An exposed β-strand sets a binder two chemical tasks at once: its backbone amides and carbonyls need hydrogen-bond partners, and its side chains need a complementary surface. The target here, an SH3b domain-containing protein from Pseudomonadota, presents such a strand amid a mix of nonpolar and charged residues. All structures and effects on binding described here are computed, and none is measured.

The target sequence, which may be one domain of the protein: MCQRVSSWMTVLSRALLLCLPALAVQAADYRSVEPGEGSAAAILYDSPSKKGVPQFIIRRYTPVEVVVNLEGWAKVRDAAGGLAWIERAALADRRTLQVTADRAEVHQAADTASPLAFQAEKGVALELLEAGPAGWAKVRHRDGQTGYLRANQVWGL

The starting design, an 89-residue minibinder: MKKFVDVIINSLKKDDDGSWTLSADVKLYDENGEILESLSSEKDKPFPKIKLLNPESREEVLKLYREFIMKIFDVEDEDLIIIDKSENQ

Predicted structure:
């Protein structure tokens, strides 16, 4: 004679929710080259030291991407993909863009049908005022003119 | 000790990306005329061969380079002589 007894066992299983932190997408860290005392250019070195070999002379307001931070030094990438070391004191928080098109068309509004405000030649640095609307950036030229250009005409956005 | 610098610019070329490449010979010497250092771009070296990023003109390249040499060697404008041989082809 077998009695079948079904027992209800309430198993309190605390599923350990592995809260994997969301991987933060690191936005590129772009900076303007702005050395002290109004110097027109900064020196880029092959190592994070003033005893390093100078590799580049980089004009003021040129955008660079910071890829490594050390005390007093940053490893930076330029628009051509070159890597070198700069003193952190020569980097400003200001954002600039470098024209990569042969000639950037800067419009009065974020619309290719709007009139041109000005044009900028390849290599010219422009201050970034606003990122957007989508596919556009609002910029300022050193002479004070402002306008909108297409994002694919510049590096550093 | 007071130092002097002589530079001979052998080549100055605008690259396709808008940068400029400058090749030079550099001599550093003291007030007695003793050579302290002699550097040449003839060999495949980054210095004194150097690239200038985003200058607006040849004239600006030469100005930036002069300022660079003064800074690197810690010399005054009056103690630096630059001879540009790059235009005498």
């Amino acid at each position: 004679m077998c009695q079948r007894v079904s027992s209800w066992m309430t198993v309190l299983s605390r599923a350990l929710l592995l809260c994997l932190p969301a991987l933060a997408v690191q936005a590129a860290d772009y900076r303007s080259v702005e050395p002290g005392e109004g110097s027109a250019a900064a020196i880029l070195y092959d190592s994070p030291s003033k005893k390093g070999v100078p590799q580049f002379i980089i004009r003021r307001y040129t955008p660079v991407e910071v890829v490594v931070n050390l005390e007093g030094w940053a490893k930076v990438r330029d628009a051509a993909g070159g890597l070198a070391w700069i003193e952190r004191a020569a980097l400003a928080d200001r954002r600039t863009l470098q024209v990569t098109a042969d000639r950037a068309e800067v419009h009065q509004a974020a619309d290719t049908a709007s009139p041109l405000a000005f044009q900028a030649e390849k290599g010219v640095a422009l201050e970034l005022l606003e990122a957007g609307p989508a596919g556009w950036a609002k910029v300022r030229h050193r002479d004070g003119q402002t306008g909108y250009l297409r994002a694919n005409q510049v590096w550093g956005l | 000790m007071k130092k002097f610098v002589d530079v001979i610019i052998n080549s100055l070329k605008k690259d396709d990306d808008g940068s400029w490449t400058l090749s030079a010979d550099v001599k550093l010497y003291d007030e007695n005329g003793e050579i302290l250092e002699s550097l040449s771009s003839e060999k495949d070296k980054p210095f004194p061969k150097i690239k200038l990023l985003n200058p607006e003109s040849r004239e600006e390249v030469l100005k930036l380079y002069r300022e660079f040499i003064m800074k690197i060697f810690d010399v005054e404008d009056e103690d630096l002589i630059i001879i540009d041989k790059s235009e005498n082809q």

In the starting model, the binder's fourth strand pairs with the target strand running from Gln55 to Arg59, and its first helix lies over the adjoining surface. Each variant is made from the incumbent, the best design so far, and compared with it.

The first variant, p.Leu64Phe, replaces a leucine of that helix which rests against target Ala40 and Ala41. Predicted affinity is far lower, and the starting design stays. The phenylalanine keeps both alanines and reaches target Ile57 and Arg59, but binder Phe47 loses its contact with target Pro54. In these surroundings the larger ring may fit only by displacing other parts of the interface.

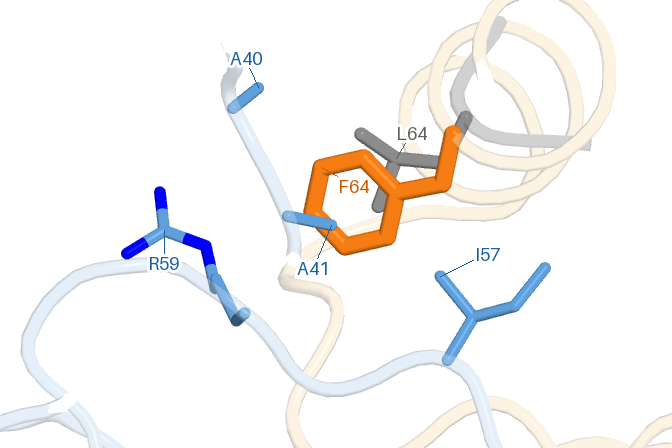
The p.Leu64Phe replacement, with the old side chain in gray, the new one in orange, and target Ala40, Ala41, Ile57 and Arg59 in blue. Here and below, any dashes link polar atoms that lie close in one sampled model; some don't hold up in repeat predictions, and the text doesn't count them.

In the loop after the binder's pairing strand, p.Pro55Tyr changes a proline that only grazes target Arg59. The variant is inferior by the score and is dropped. Tyrosine finds no stable partner, and the backbone hydrogen bond from binder Leu53 to target Arg59 disappears. Proline restricts backbone rotation, so it may help shape the end of the strand while making little contact itself.

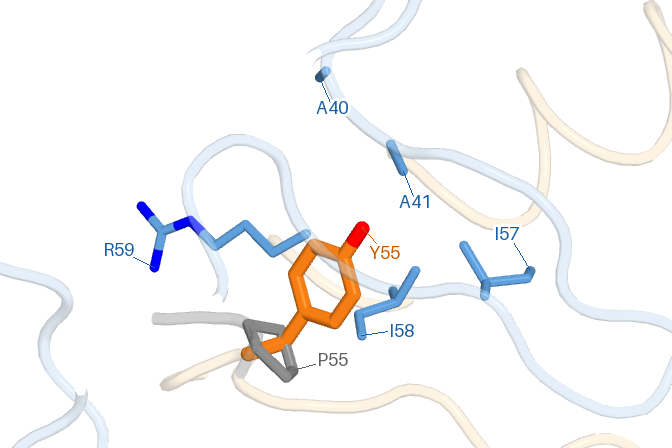
The p.Pro55Tyr replacement, shown with target Ala40, Ala41, Ile57, Ile58 and Arg59.

Within the pairing strand, p.Leu52Phe enlarges a side chain that lies against target Ile57. The result is a better predicted binder and becomes the incumbent. Phe52 touches the same isoleucine and gains no other partner, so the contacts alone do not explain the improvement. The ring may fill the space between the binder's strand and helix differently.

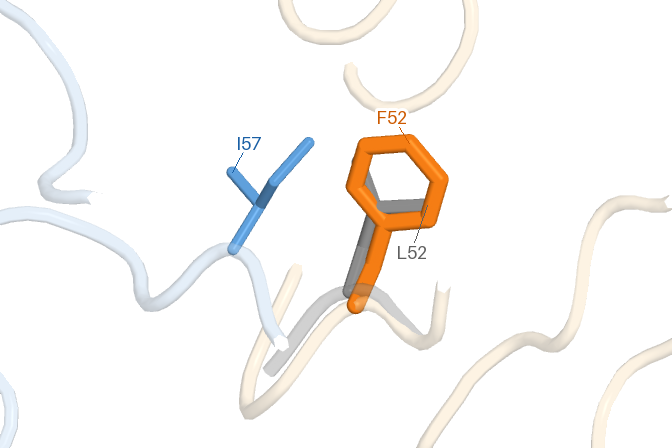
The p.Leu52Phe replacement beside target Ile57.

The replacement p.Lys71Glu reverses the charge of a binder helix residue that leans on target Ile43. It is predicted to be tolerated, without a clear gain, and is not kept. Glutamate still meets Ile43; elsewhere, binder Ile72 picks up target Pro54 and binder Asn54 loses its hydrogen bond to target Gln98. The contact with Ile43 probably uses the methylene groups that lysine and glutamate both have.

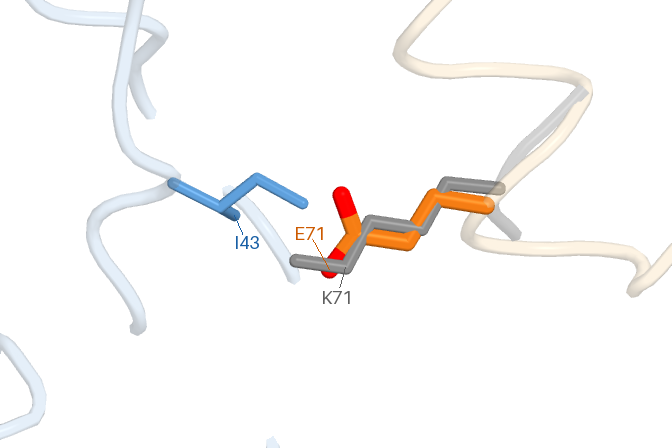
The p.Lys71Glu replacement beside target Ile43.

Binder Ile50, in the pairing strand, touches target Pro54, Gln55, Phe56 and Ile57, and p.Ile50Trp puts an indole in its place. The calculation strongly disfavors this variant. Tryptophan retains only Pro54, and the backbone hydrogen bond between binder Lys51 and target Gln55 is lost. Farther along, binder Asn54 no longer rests against target Thr62 or bonds to the backbone of target Gly123. A compact, β-branched residue suits a strand, and the indole is probably too bulky to let the two strands lie together.

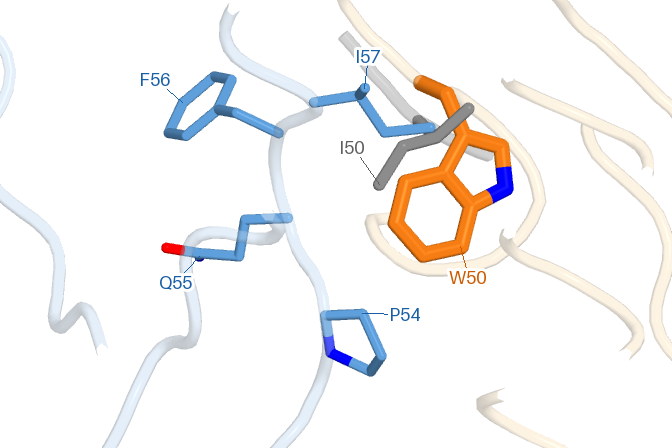
The p.Ile50Trp replacement, with target Pro54, Gln55, Phe56 and Ile57.

In the loop leading into that strand, p.Phe47Ile removes a binder ring that sits against target Pro54. Predicted affinity is lower, so Phe47 stays. Isoleucine makes no lasting contact with the target, and binder Lys51 again loses its backbone bond to target Gln55. Aromatic faces stack well on proline rings, and the shorter isoleucine seems unable to cover the same distance.

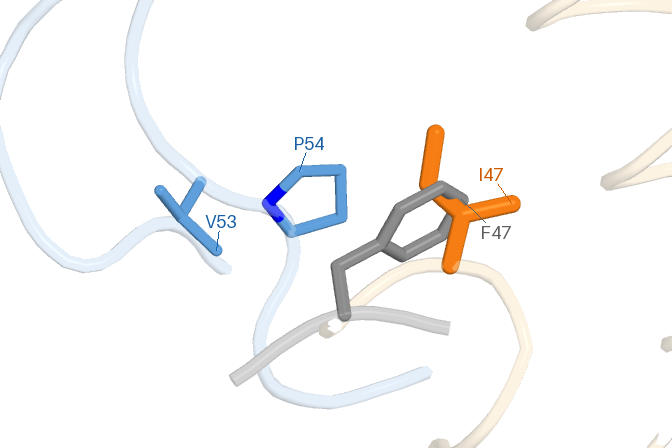
The p.Phe47Ile replacement near target Val53 and Pro54.

The variant p.Asn10Phe/p.Phe47Ile combines the same change opposite target Pro54 with one in the binder's first strand, where Asn10 has no regular target partner. It is a poorer predicted binder than the incumbent, and neither replacement is kept. Phe10 does not engage the target, Ile47 only brushes Pro54, and the hydrogen bond from binder Asn54 to target Gln98 is lost. Since p.Phe47Ile is disfavored alone, it is a plausible cause here, and the added phenylalanine does not rescue it.

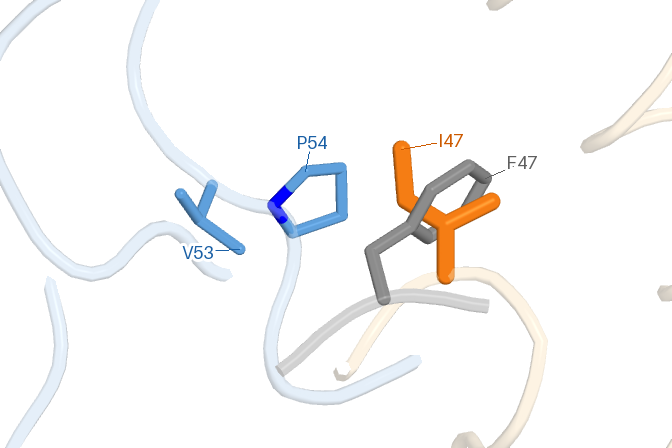
The p.Phe47Ile replacement within the double variant, with target Val53 and Pro54.

With p.Asp17Ala, a carboxylate is removed from a binder loop that has only a glancing contact with target Ala80. Predicted affinity is about the same, and the incumbent stands. Alanine has no persistent target contact, while small shifts appear elsewhere. Binder Pro48 takes over from Pro46 against target Val53, and binder Leu64 reaches target Ile57; binder Ile50 and Glu60 lose their packing with target Phe56 and Arg59, respectively. Position 17 appears to be peripheral.

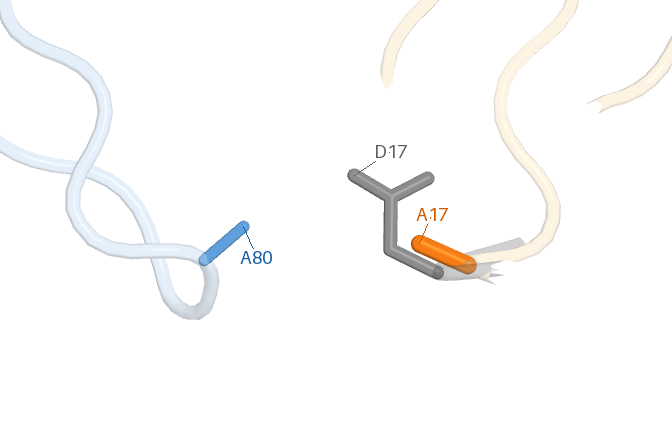
The p.Asp17Ala replacement near target Ala80.

The replacement p.Phe68Tyr adds a hydroxyl to a ring on the binder helix that covers target Ile43, Pro54 and Ile57. It is predicted to be damaging and is set aside. Tyrosine keeps those partners, but binder Leu53 loses its backbone bond to target Arg59, alongside several of the packing shifts seen with p.Asp17Ala. The likely difficulty is extra bulk and polarity on a nonpolar patch, where a hydroxyl can lose its water without finding a new partner.

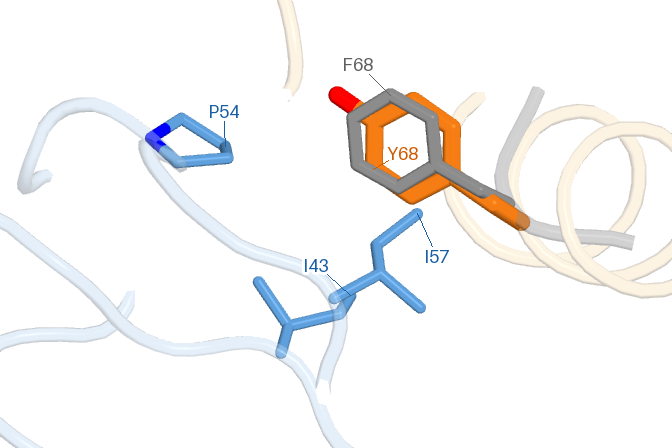
The p.Phe68Tyr replacement, with target Ile43, Pro54 and Ile57.

Next, p.Leu64Phe is made in the incumbent carrying Phe52, where binder Leu64 still contacts target Ala40 and Ala41. The variant is superior by the score and becomes the incumbent, with both Phe52 and Phe64. As before, the ring extends to target Ile57 and Arg59. This time binder Phe47 is not pulled off target Pro54, although binder Asn54 loses its packing against target Thr62. The same replacement is strongly disfavored in the starting design, and the two backgrounds differ only at position 52. Since side chains 52 and 64 both reach Ile57, one plausibly determines how the other can settle.

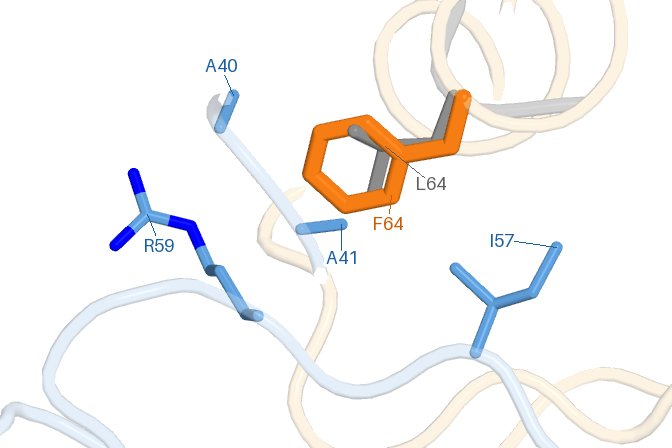
The p.Leu64Phe replacement in the Phe52 background, with target Ala40, Ala41, Ile57 and Arg59.

In the pairing strand, p.Lys51Leu replaces a binder lysine that lies along target Phe56 and makes backbone hydrogen bonds with target Gln55 and Ile57. This is a far poorer predicted binder, and Lys51 is retained. Leucine preserves the Phe56 contact and the bond to Ile57, but not the bond to Gln55. A flexible chain with a charged tip may suit the aromatic neighbor better than a branched one, though the contacts hardly account for so large a drop.

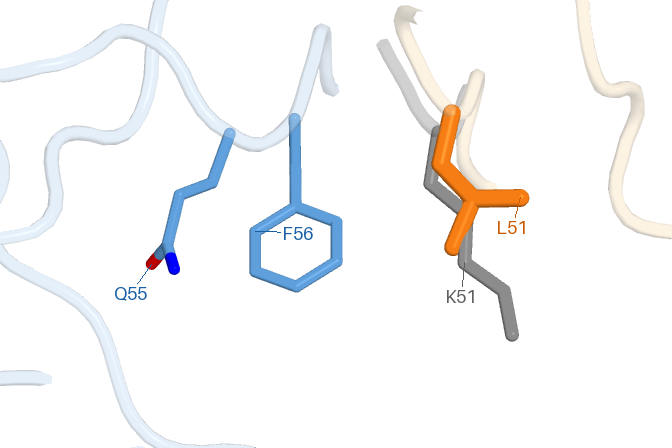
The p.Lys51Leu replacement, with target Gln55 and Phe56.

The replacement p.Leu80Val shortens a residue in the binder's fifth strand that has no sustained contact with the target. The calculation is essentially indifferent, and the incumbent remains. Valine also stays clear of the target, which is consistent with a conservative change outside the interface.

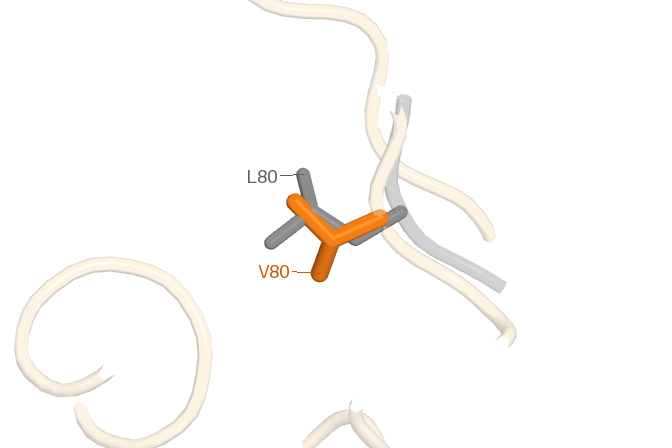
The p.Leu80Val replacement, with no target residue near enough to be drawn.

The charge reversal p.Lys71Glu returns in the incumbent carrying Phe52 and Phe64, where the binder lysine still rests on target Ile43. Predicted affinity is again little changed, and the lysine stays. Glutamate now only skims Ile43, which suggests that neither this contact nor the positive charge contributes much in this background.

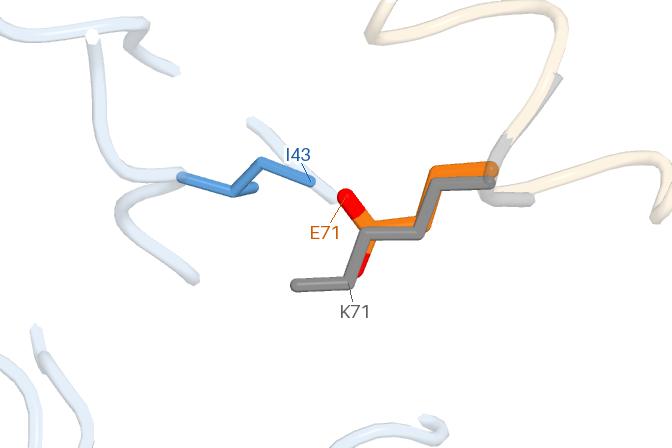
The p.Lys71Glu replacement in the Phe52/Phe64 background, with target Ile43.

Binder Glu56, in the loop between the pairing strand and the helix, lies against target Arg59 and forms a salt bridge with it; p.Glu56Thr makes it short and neutral. The variant is about level by the score and is not adopted. Threonine touches Arg59 without the salt bridge. Binder Asn54 and Glu67 gain hydrogen bonds to the target backbone at Arg59 and Ala40, respectively, and binder Lys71 pairs with target Glu87. Meanwhile binder Ile50 leaves target Gln55, and binder Leu53 loses its backbone bond to Arg59. These gains and losses may roughly cancel.

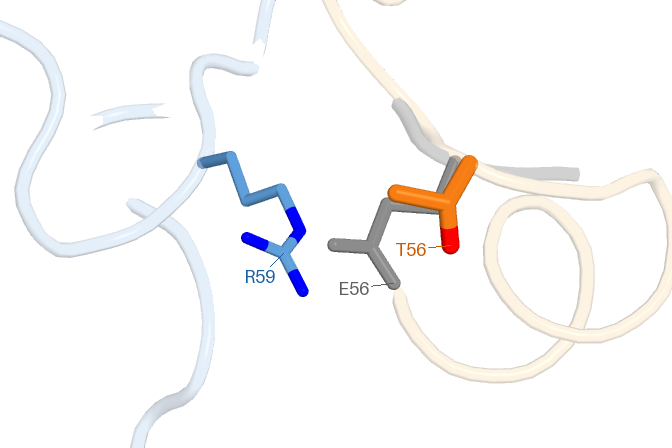
The p.Glu56Thr replacement beside target Arg59.

At the same position, p.Glu56Trp exchanges the salt-bridge partner of target Arg59 for a large aromatic residue. The change is predicted to be neutral, so Glu56 remains. Tryptophan spreads over target Ala41, Ile57 and Arg59, the backbone of binder Pro55 bonds to Arg59, and binder Lys71 again pairs with target Glu87. In exchange, binder Leu53 and Asn54 lose their hydrogen bonds to target Arg59 and Thr62, and binder Glu60 loses its packing against Arg59. With such different residues accepted, the salt bridge from position 56 appears dispensable.

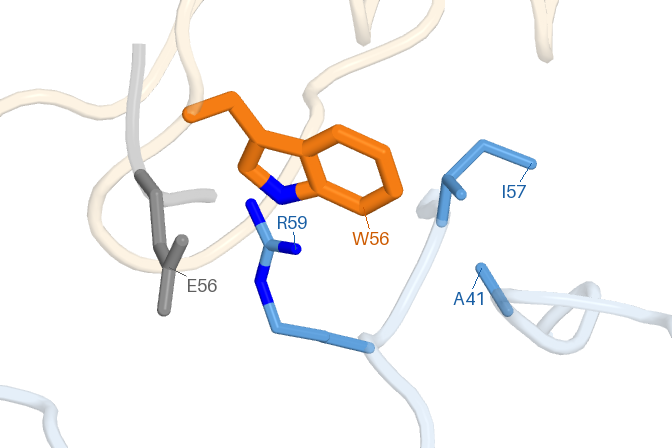
The p.Glu56Trp replacement, with target Ala41, Ile57 and Arg59.

The replacement p.Leu53Tyr alters a binder strand residue whose side chain meets target Phe56 and Ile58 and whose backbone bonds to target Ile57 and Arg59. Predicted affinity is much lower, and the leucine is kept. Tyrosine holds both side-chain contacts and adds a hydrogen bond to target Asp78, while binder Asn54 comes against Arg59. However, the backbone bond to Arg59 is lost, and binder Ile50 leaves target Pro54. The longer side chain probably shifts the strand, and a new polar contact need not repay that strain or the cost of desolvating a carboxylate.

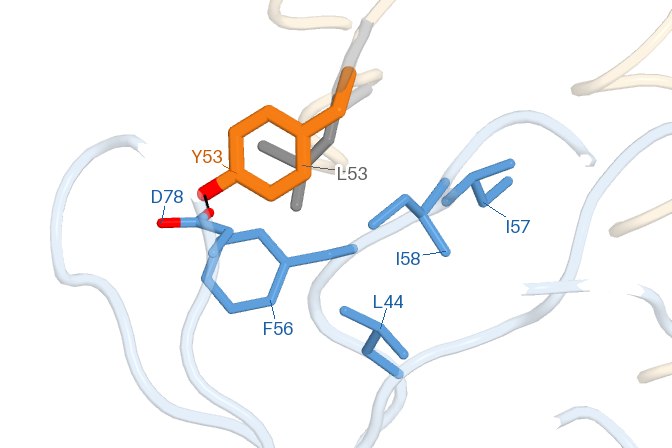
The p.Leu53Tyr replacement, with target Leu44, Phe56, Ile57, Ile58 and Asp78.

The variant p.Phe52Ile/p.Phe68Ala removes two binder rings, one on the strand touching target Ile57 and one on the helix touching target Ile43, Pro54 and Ile57. It is favored by the calculation and becomes the incumbent. Ile52 keeps Ile57, and Ala68 keeps Ile43 and Ile57 while giving up Pro54. Binder Asn54 now lies against target Arg59, binder Glu67 bonds to the backbone of target Ala40, and binder Lys71 forms a salt bridge with target Glu87. Binder Glu60 loses its packing with Arg59, and binder Lys51 its backbone bond to target Gln55, so the loss of that bond is unlikely to explain the earlier setbacks alone. Smaller side chains may let the helix settle closer to the target, but neither replacement is tested singly and neither can take the credit.

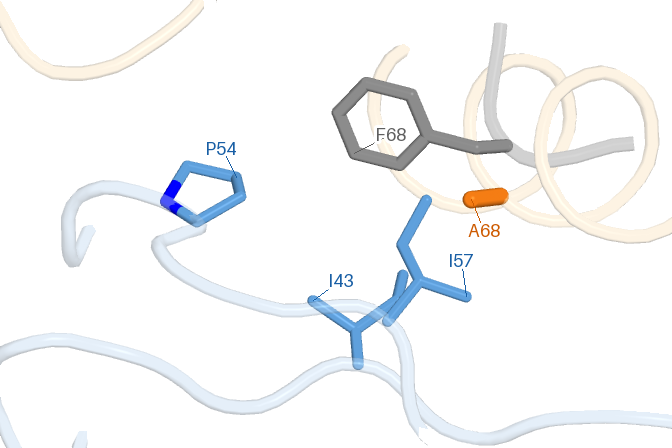
The p.Phe68Ala replacement within the double variant, with target Ile43, Pro54 and Ile57.

This incumbent is the best design overall, and it differs from the start by p.Leu52Ile/p.Leu64Phe/p.Phe68Ala. It is a far better predicted binder than the starting design, and its interface is modelled with confidence.

Its sequence is: MKKFVDVIINSLKKDDDGSWTLSADVKLYDENGEILESLSSEKDKPFPKIKILNPESREEVLKFYREAIMKIFDVEDEDLIIIDKSENQ

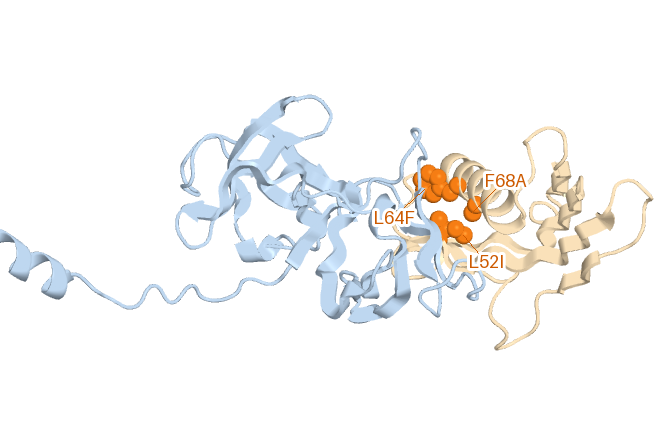
The whole final complex, with the target in pale blue, the binder in pale orange and the side chains that differ from the start as orange spheres.

For this target, the predictions favor a binder strand that pairs with the target backbone around Ile57 and Arg59. It carries compact aliphatic residues at positions 50 and 53, with Lys51 alongside target Phe56. Tryptophan at 50, leucine at 51 and tyrosine at 53 are all strongly disfavored. In the flanking binder loops, the calculation prefers an aromatic Phe47 against target Pro54 and proline over tyrosine at 55, while binder Asn54 supplies hydrogen bonds to target Thr62 and Gln98.

The predicted gains come from binder positions 52, 64 and 68, which together cover the nonpolar surface of target Ala40, Ala41, Ile43 and Ile57. Their sizes are best chosen as a set: Ile52, Phe64 and Ala68 form the most favored combination tried, whereas Phe64 with Leu52 and Phe68 fares very poorly. The charges at binder positions 17, 56 and 71 can change with little computed effect. Above all, the predictions favor well-fitted nonpolar packing around target Ile57, without a tyrosine hydroxyl at binder position 68 or bulky rings at 50 and 53.